Engineer: The target is HosA, a transcriptional regulator from Escherichia coli: MALRNKAFHQLRQLFQQHTARWQHELPDLTKPQYAVMRAIADKPGIEQVALIEAAVSTKATLAEMLARMENRGLVRREHDAADKRRRFVWLTAEGEKVLAAAIPIGDSVDEEFLGRLSAEEQELFMQLVRKMMNT

The starting binder is a nanobody, numbered sequentially along its chain: QVQLQESGGGLVQPGGSLRLSCAASGFTEPPIFMSWVRQAPGEGREWVSTIFWSSGSTYYADSVEGRFTIARDNVKNTLYLLMDSLKSDDTAVYYCARAGARNLSYGYDYWGQGTQVTVSS

A model of the two together, with the target as the first chain:
């Protein structure tokens, strides 16, 4: 009981600290937006629904996020000709430029926290997280 | 086992040129992007250039744009940095860095050990 309460309370505090550092260094790009942009860069023209996992969000929240990114000129979307409910997503040239500039900053934020752990501790940490996620 | 191995660094006079190489081995999937990042003595790491693997698009820090060129050879699994018009401010250890699709970091998942570039008269 006590360990269970401490673990997820502490994880929430850790996530909040990481997010605060991220927002300080990248005020114009949220972590979910960055993650979605990386997924699109990996698979240009990826179907929009496939980005739900990268965004760690709901379908509706993802759709709103992509609309805002599209309005900022970071992504473009196209409907499938045969089924207009299906949308496919690309980074624009501006989207790639923004992502390229953000990568080293995101790396520095991650390293600020992960760098407190040894290589062995990082490997174990990831094993334990995957185990708790049943993955 | 995966590895990134830089080479091609050395001592060069101002105005000179160098070509850095980063040989990638052991990877089973292509990266999303690869970058060159440098670190001068007593300073933090400075991003230099990125190439996106699928689009082939390239991007540069303002400090090197017009002088440096990032390129790749998919047959040799090698990333290059062609450096022209070198200045003393370019003196640093140059690292190549890779980000894969399943990287849980917001940055890079693999780094080389670096290659020293020294620009002095």
């Amino acid at each position: 009981m006590a360990l269970r309460n401490k673990a997820f309370h502490q994880l929430r505090q850790l996530f909040q600290q990481h997010t605060a550092r991220w927002q300080h260094e990248l005020p114009d790009l949220t972590k979910p937006q960055y993650a979605v942009m990386r997924a699109i860069a990996d698979k240009p023209g990826i179907e929009q629904v496939a980005l739900i996992e990268a965004a760690v969000s709901t379908k509706a929240t993802l759709a709103e996020m992509l609309a805002r990114m599209e309005n900022r000129g970071l992504v473009r979307r196209e409907h499938d000709a045969a089924d207009k409910r299906r949308r496919f997503v690309w980074l624009t040239a501006e989207g790639e430029k923004v992502l390229a500039a953000a990568i080293p900053i995101g790396d520095s934020v991650d390293e600020e926290f992960l760098g407190r752990l040894s290589a062995e501790e990082q490997e174990l940490f990831m094993q334990l997280v995957r185990k708790m996620m049943n993955t | 086992q995966v590895q990134l191995q830089e080479s091609g660094g050395g001592l060069v006079q101002p105005g000179g040129s160098l070509r850095l190489s980063c040989a990638a081995s052991g990877f089973t999937e292509p990266p999303i992007f690869m970058s060159w990042v440098r670190q001068a003595p007593g300073e933090g790491r400075e991003w230099v250039s990125t190439i996106f693997w699928s689009s082939g698009s390239t991007y540069y820090a303002d400090s090197v744009e017009g002088r440096f060129t990032i390129a790749r050879d998919n047959v040799k699994n090698t990333l290059y940095l062609l450096m022209d018009s070198l200045k003393s401010d370019d003196t640093a250890v140059y690292y190549c860095a890779r980000a894969g699709a399943r990287n849980l970091s917001y940055g890079y998942d693999y780094w080389g050990q670096g290659t020293q570039v020294t620009v002095s008269s």

Where does it sit?

Analyst: On a mostly helical surface. CDR1 meets target R38, A41, D42 and I103, CDR2 surrounds target E96, and the CDR3 backbone hydrogen-bonds to target Y34, R38, D107 and D110. All structures and binding effects here are computed, not measured.

Engineer: What happens with A to V at binder position 101, N to W at 103 and Y to W at 106?

Analyst: This mutant is predicted to weaken binding. In CDR3, W103 reaches target M126 and R130, while V101 only grazes target D42. W106 gains target A35 but loses the tyrosine's packing against target H18, G106 and D110. That trade may be costly, though no change is isolated.

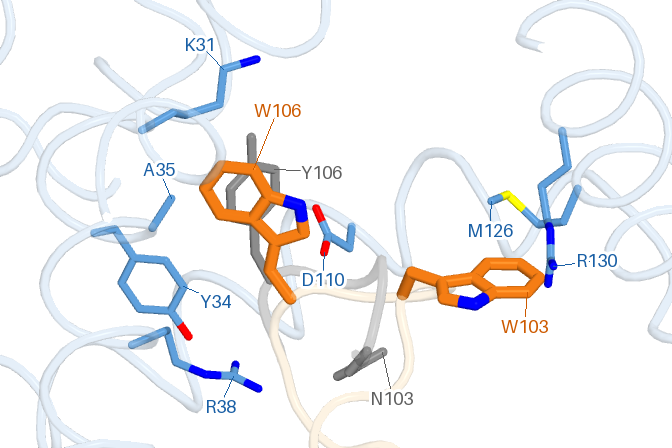
Binder Y to W at 106 and N to W at 103 near target Y34, M126 and R130, with old side chains gray, new ones orange and target residues blue. Here and below, any dashes link polar atoms that lie close in one sampled model; the text goes by what most predictions agree on, which may be fewer bonds.

Engineer: And S to D at position 54, A to G at 101 and R to S at 102?

Analyst: Together they are predicted to strengthen binding, making this the current lead. The pose shifts: framework V37 meets target P104, and framework W47 adds target K97 and A100. CDR2 position 54 loses its hydrogen bond to target D42, and none of the new residues makes a steady contact, so the benefit may be indirect.

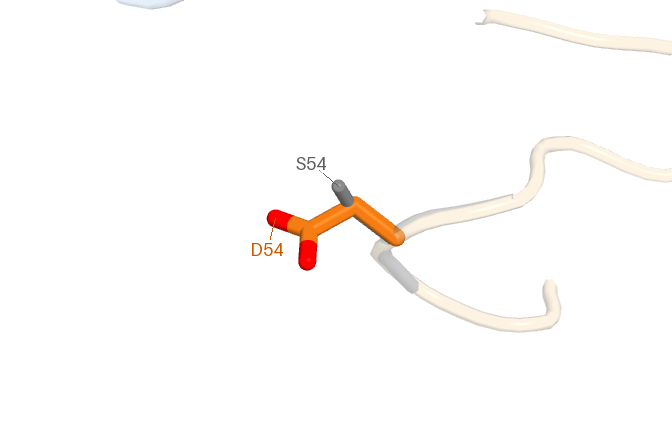
Binder S to D at 54, with the old binder overlaid on the new pose.

Engineer: From that lead, Y to I at position 106?

Analyst: Binding is predicted to weaken. The backbone bonds to target Y34 and R38 survive, but packing against target A35 goes, as does binder Y108's bond to target D107. A flat ring probably fits here better than a branched chain.

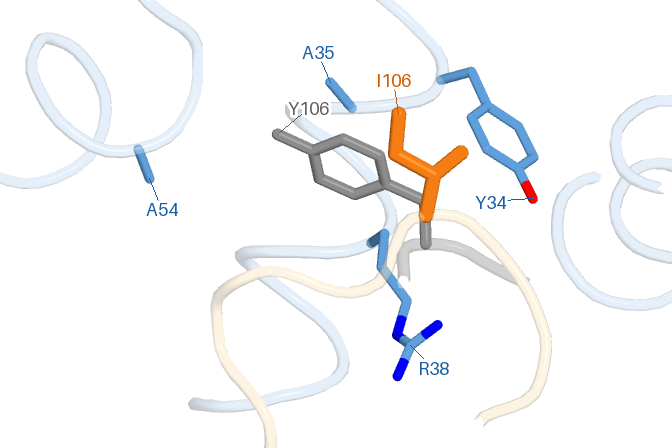
Binder Y to I at 106, beside target Y34, A35 and R38.

Engineer: What about Y to V at position 59, G to W at 100 and Y to E at 106?

Analyst: That is predicted to weaken binding greatly, with no reliable pose to interpret. In the lead, binder Y59 hydrogen-bonds to target E96 and lies against target A93 and K97, while binder Y106 covers target Y34 and A35. Losing both rings is a plausible cause.

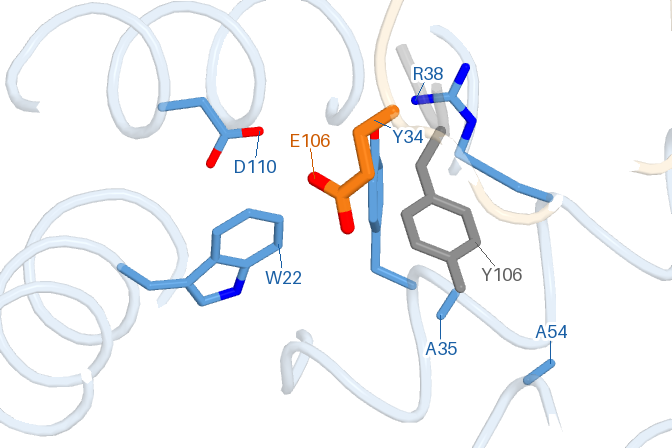
Binder Y to E at 106, with target Y34, A35, R38 and D110.

Engineer: I to K at position 32, with G to N at 107?

Analyst: The pair is predicted to weaken binding sharply. In CDR1, K32 adds a salt bridge to target D42, but N107 in CDR3 loses glycine's backbone bond to target R38, and neighbouring Y106 lets go of target Y34. The loop disturbance seems to outweigh the new charge pair.

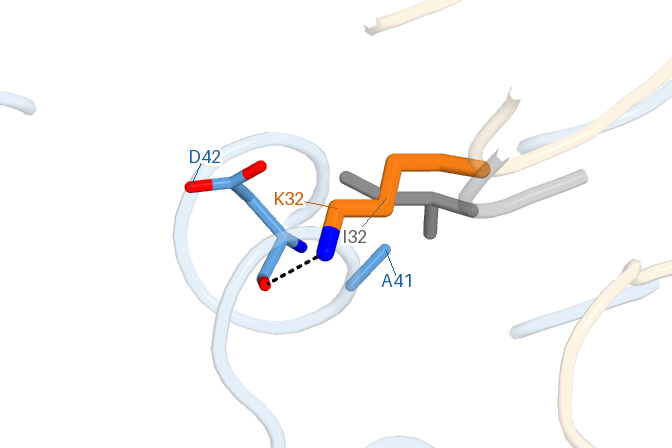
Binder I to K at 32, beside target A41 and D42.

Engineer: And G to R at position 107 alone?

Analyst: It is predicted to weaken binding. The pose shifts, and arginine bonds to target Q122 in place of the backbone bond to target R38. Binder Y106 again loses its bond to target Y34. Having no side chain, glycine probably lets this backbone approach the helix closely.

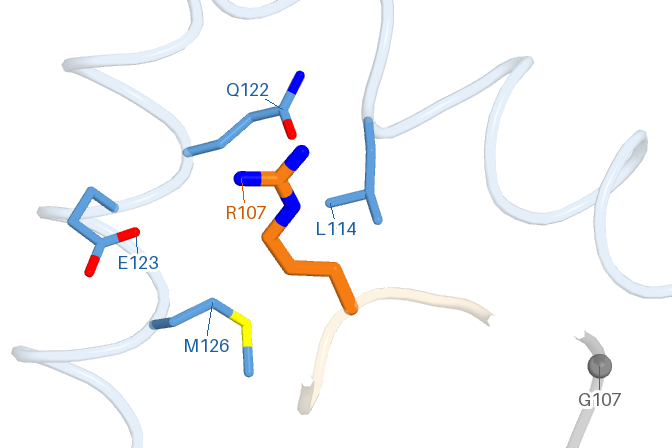
Binder G to R at 107 near target Q122, E123 and M126, with the old binder overlaid on the new pose.

Engineer: S to Y at position 57, plus G to T at 100?

Analyst: Binding is predicted to weaken greatly. The original residues only brush target E96 and R38, respectively, and the mutant has no dependable pose, so contacts don't explain the loss.

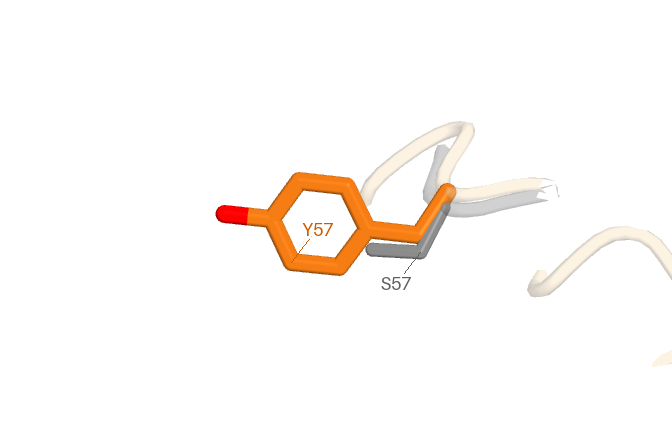
Binder S to Y at 57, with the old binder superposed on the new pose.

Engineer: F to L at position 33, plus S to G at 57?

Analyst: This mutant is predicted to strengthen binding and becomes the current lead. L33 in CDR1 keeps target I103 but leaves target R38, and G57 stays marginal at target E96. Binder I32 regains target A41, and binder F52 regains target L99 and A100, although some framework contacts go. Smaller side chains may let their neighbours settle, but neither change can take sole credit.

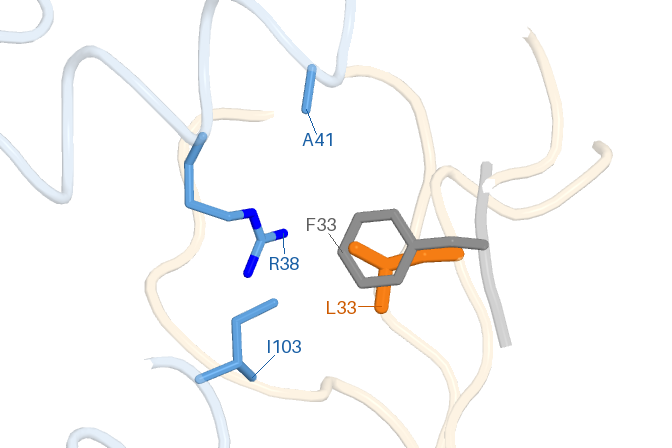
Binder F to L at 33, with target R38, A41 and I103.

Engineer: Building on that, G to R at position 101?

Analyst: It is predicted to strengthen binding slightly, and is carried forward. Where glycine only grazes target D42, arginine hydrogen-bonds to its backbone. Binder S105 loses its bond to target R38, perhaps offsetting part of the gain.

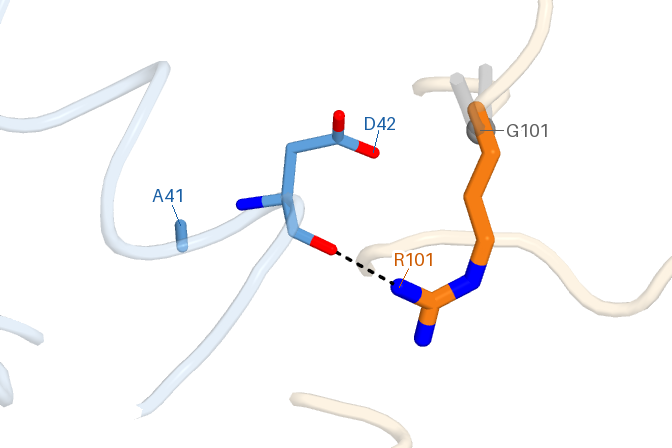
Binder G to R at 101, beside target A41 and D42.

Engineer: M to E at position 34, R to G at 101 and N to D at 103?

Analyst: Predicted binding is about the same, so the lead stays. Binder position 34 has no steady contact either way, 101 loses its bond to target D42, and 103 loses a faint touch on target R38. A new bond from binder Y59 to target A93 may help compensate.

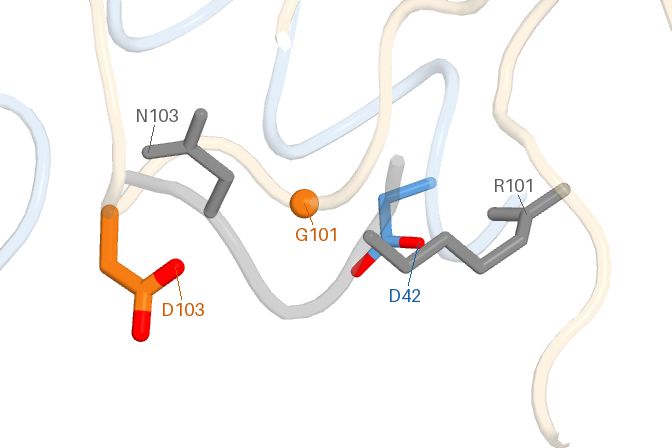
Binder R to G at 101 and N to D at 103 with target D42, the old binder overlaid on the new pose.

Engineer: How about G to R at position 57 and G to Y at 100?

Analyst: Predicted binding hardly moves, and neither is kept. R57 forms a salt bridge with target E96, and Y100 retains the backbone bond to target R38. However, binder F52 loses target L99 and A100, and binder R101 nears the similarly charged target K43, which may cancel any benefit.

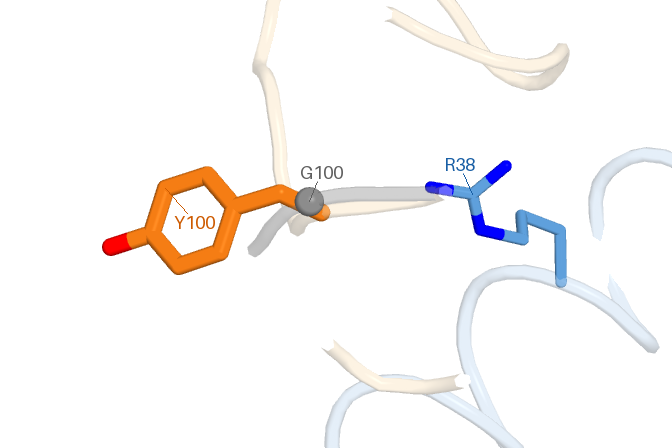
Binder G to Y at 100, beside target R38.

Engineer: N to G at position 103?

Analyst: Binding is predicted to be essentially unchanged, and the lead stands. Asparagine's glancing contact with target R38 disappears, while binder S105 regains its backbone bond there. This side chain appears dispensable.

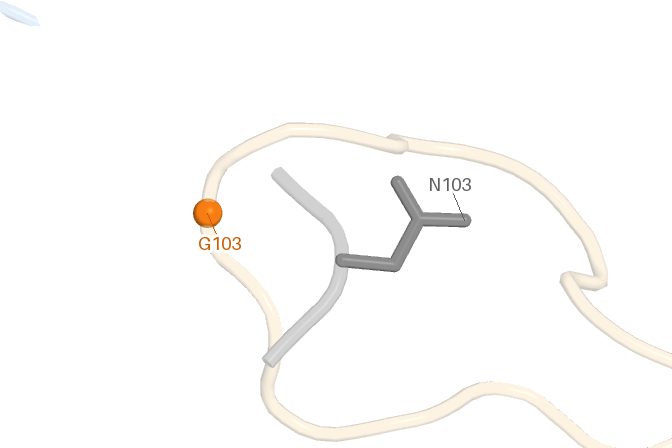
Binder N to G at 103, with the old binder superposed on the new pose.

Engineer: I to W at position 32, F to Y at 52 and Y to W at 108?

Analyst: These are predicted to weaken binding greatly. W32 adds packing against target R38, and Y52 adds bonds to the backbone of target E96 and A100. But W108 loses the backbone bond to target D107, and binder W47 and T50 come off target A100. The larger residues may disrupt a close fit, with individual blame unresolved.

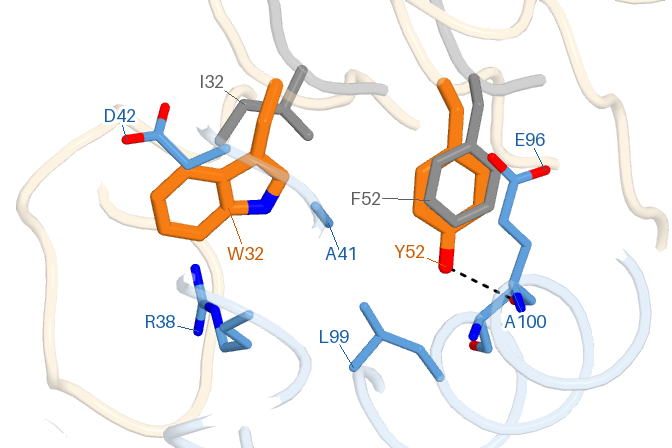
Binder F to Y at 52 and I to W at 32, with target R38, D42, E96 and A100.

Engineer: R to G at position 101, N to G at 103 and Y to F at 106?

Analyst: Predicted binding stays level, so the lead is retained. Neither glycine contacts the target steadily. F106 still lies against target Y34 and A35 and adds backbone bonds to target R38 and D110, suggesting that tyrosine's ring matters more than its hydroxyl.

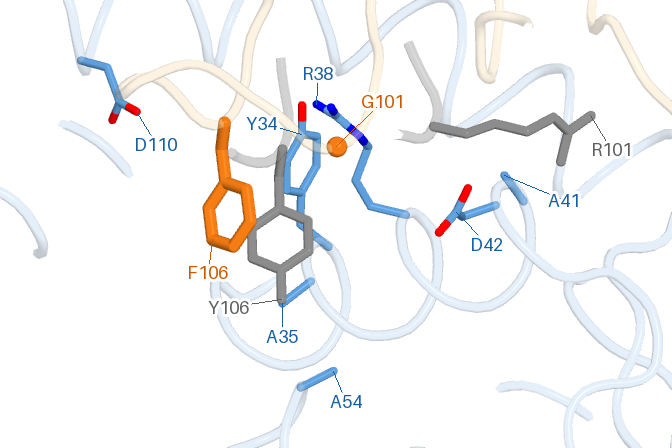
Binder Y to F at 106 and R to G at 101, with target Y34, A35, R38 and D42.

Engineer: Which design is best overall?

Analyst: The one carrying L33, D54, G57, R101 and S102. It is predicted to bind far more strongly than the start, with a confidently modelled interface: QVQLQESGGGLVQPGGSLRLSCAASGFTEPPILMSWVRQAPGEGREWVSTIFWDSGGTYYADSVEGRFTIARDNVKNTLYLLMDSLKSDDTAVYYCARAGRSNLSYGYDYWGQGTQVTVSS

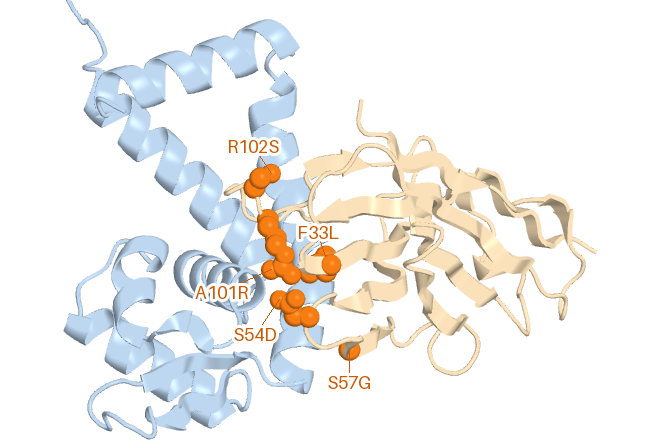
The final complex, with HosA pale blue, the nanobody pale orange and side chains that differ from the start as orange spheres.

Engineer: What does HosA want from a binder?

Analyst: The predictions favor hydrophobic cover of target L99 to P104 by binder L33, W47, F52 and Y108, with binder I32 against target A41. Polar partners border that patch: binder S55 and Y59 hydrogen-bond to target E96, and the acidic framework residues D62 and E65 pair with target K97.

In CDR3, they favor tyrosine or phenylalanine at 106, glycine at 107, and backbone bonds to target Y34, R38 and D107. Arginine at binder position 101 offers a small predicted gain, while 103 needs no side chain. They disfavor isoleucine at 106, the larger residues tried at 107, and enlarging 32, 52 and 108 together. Added salt bridges bring no predicted benefit in mutants that also give up existing packing.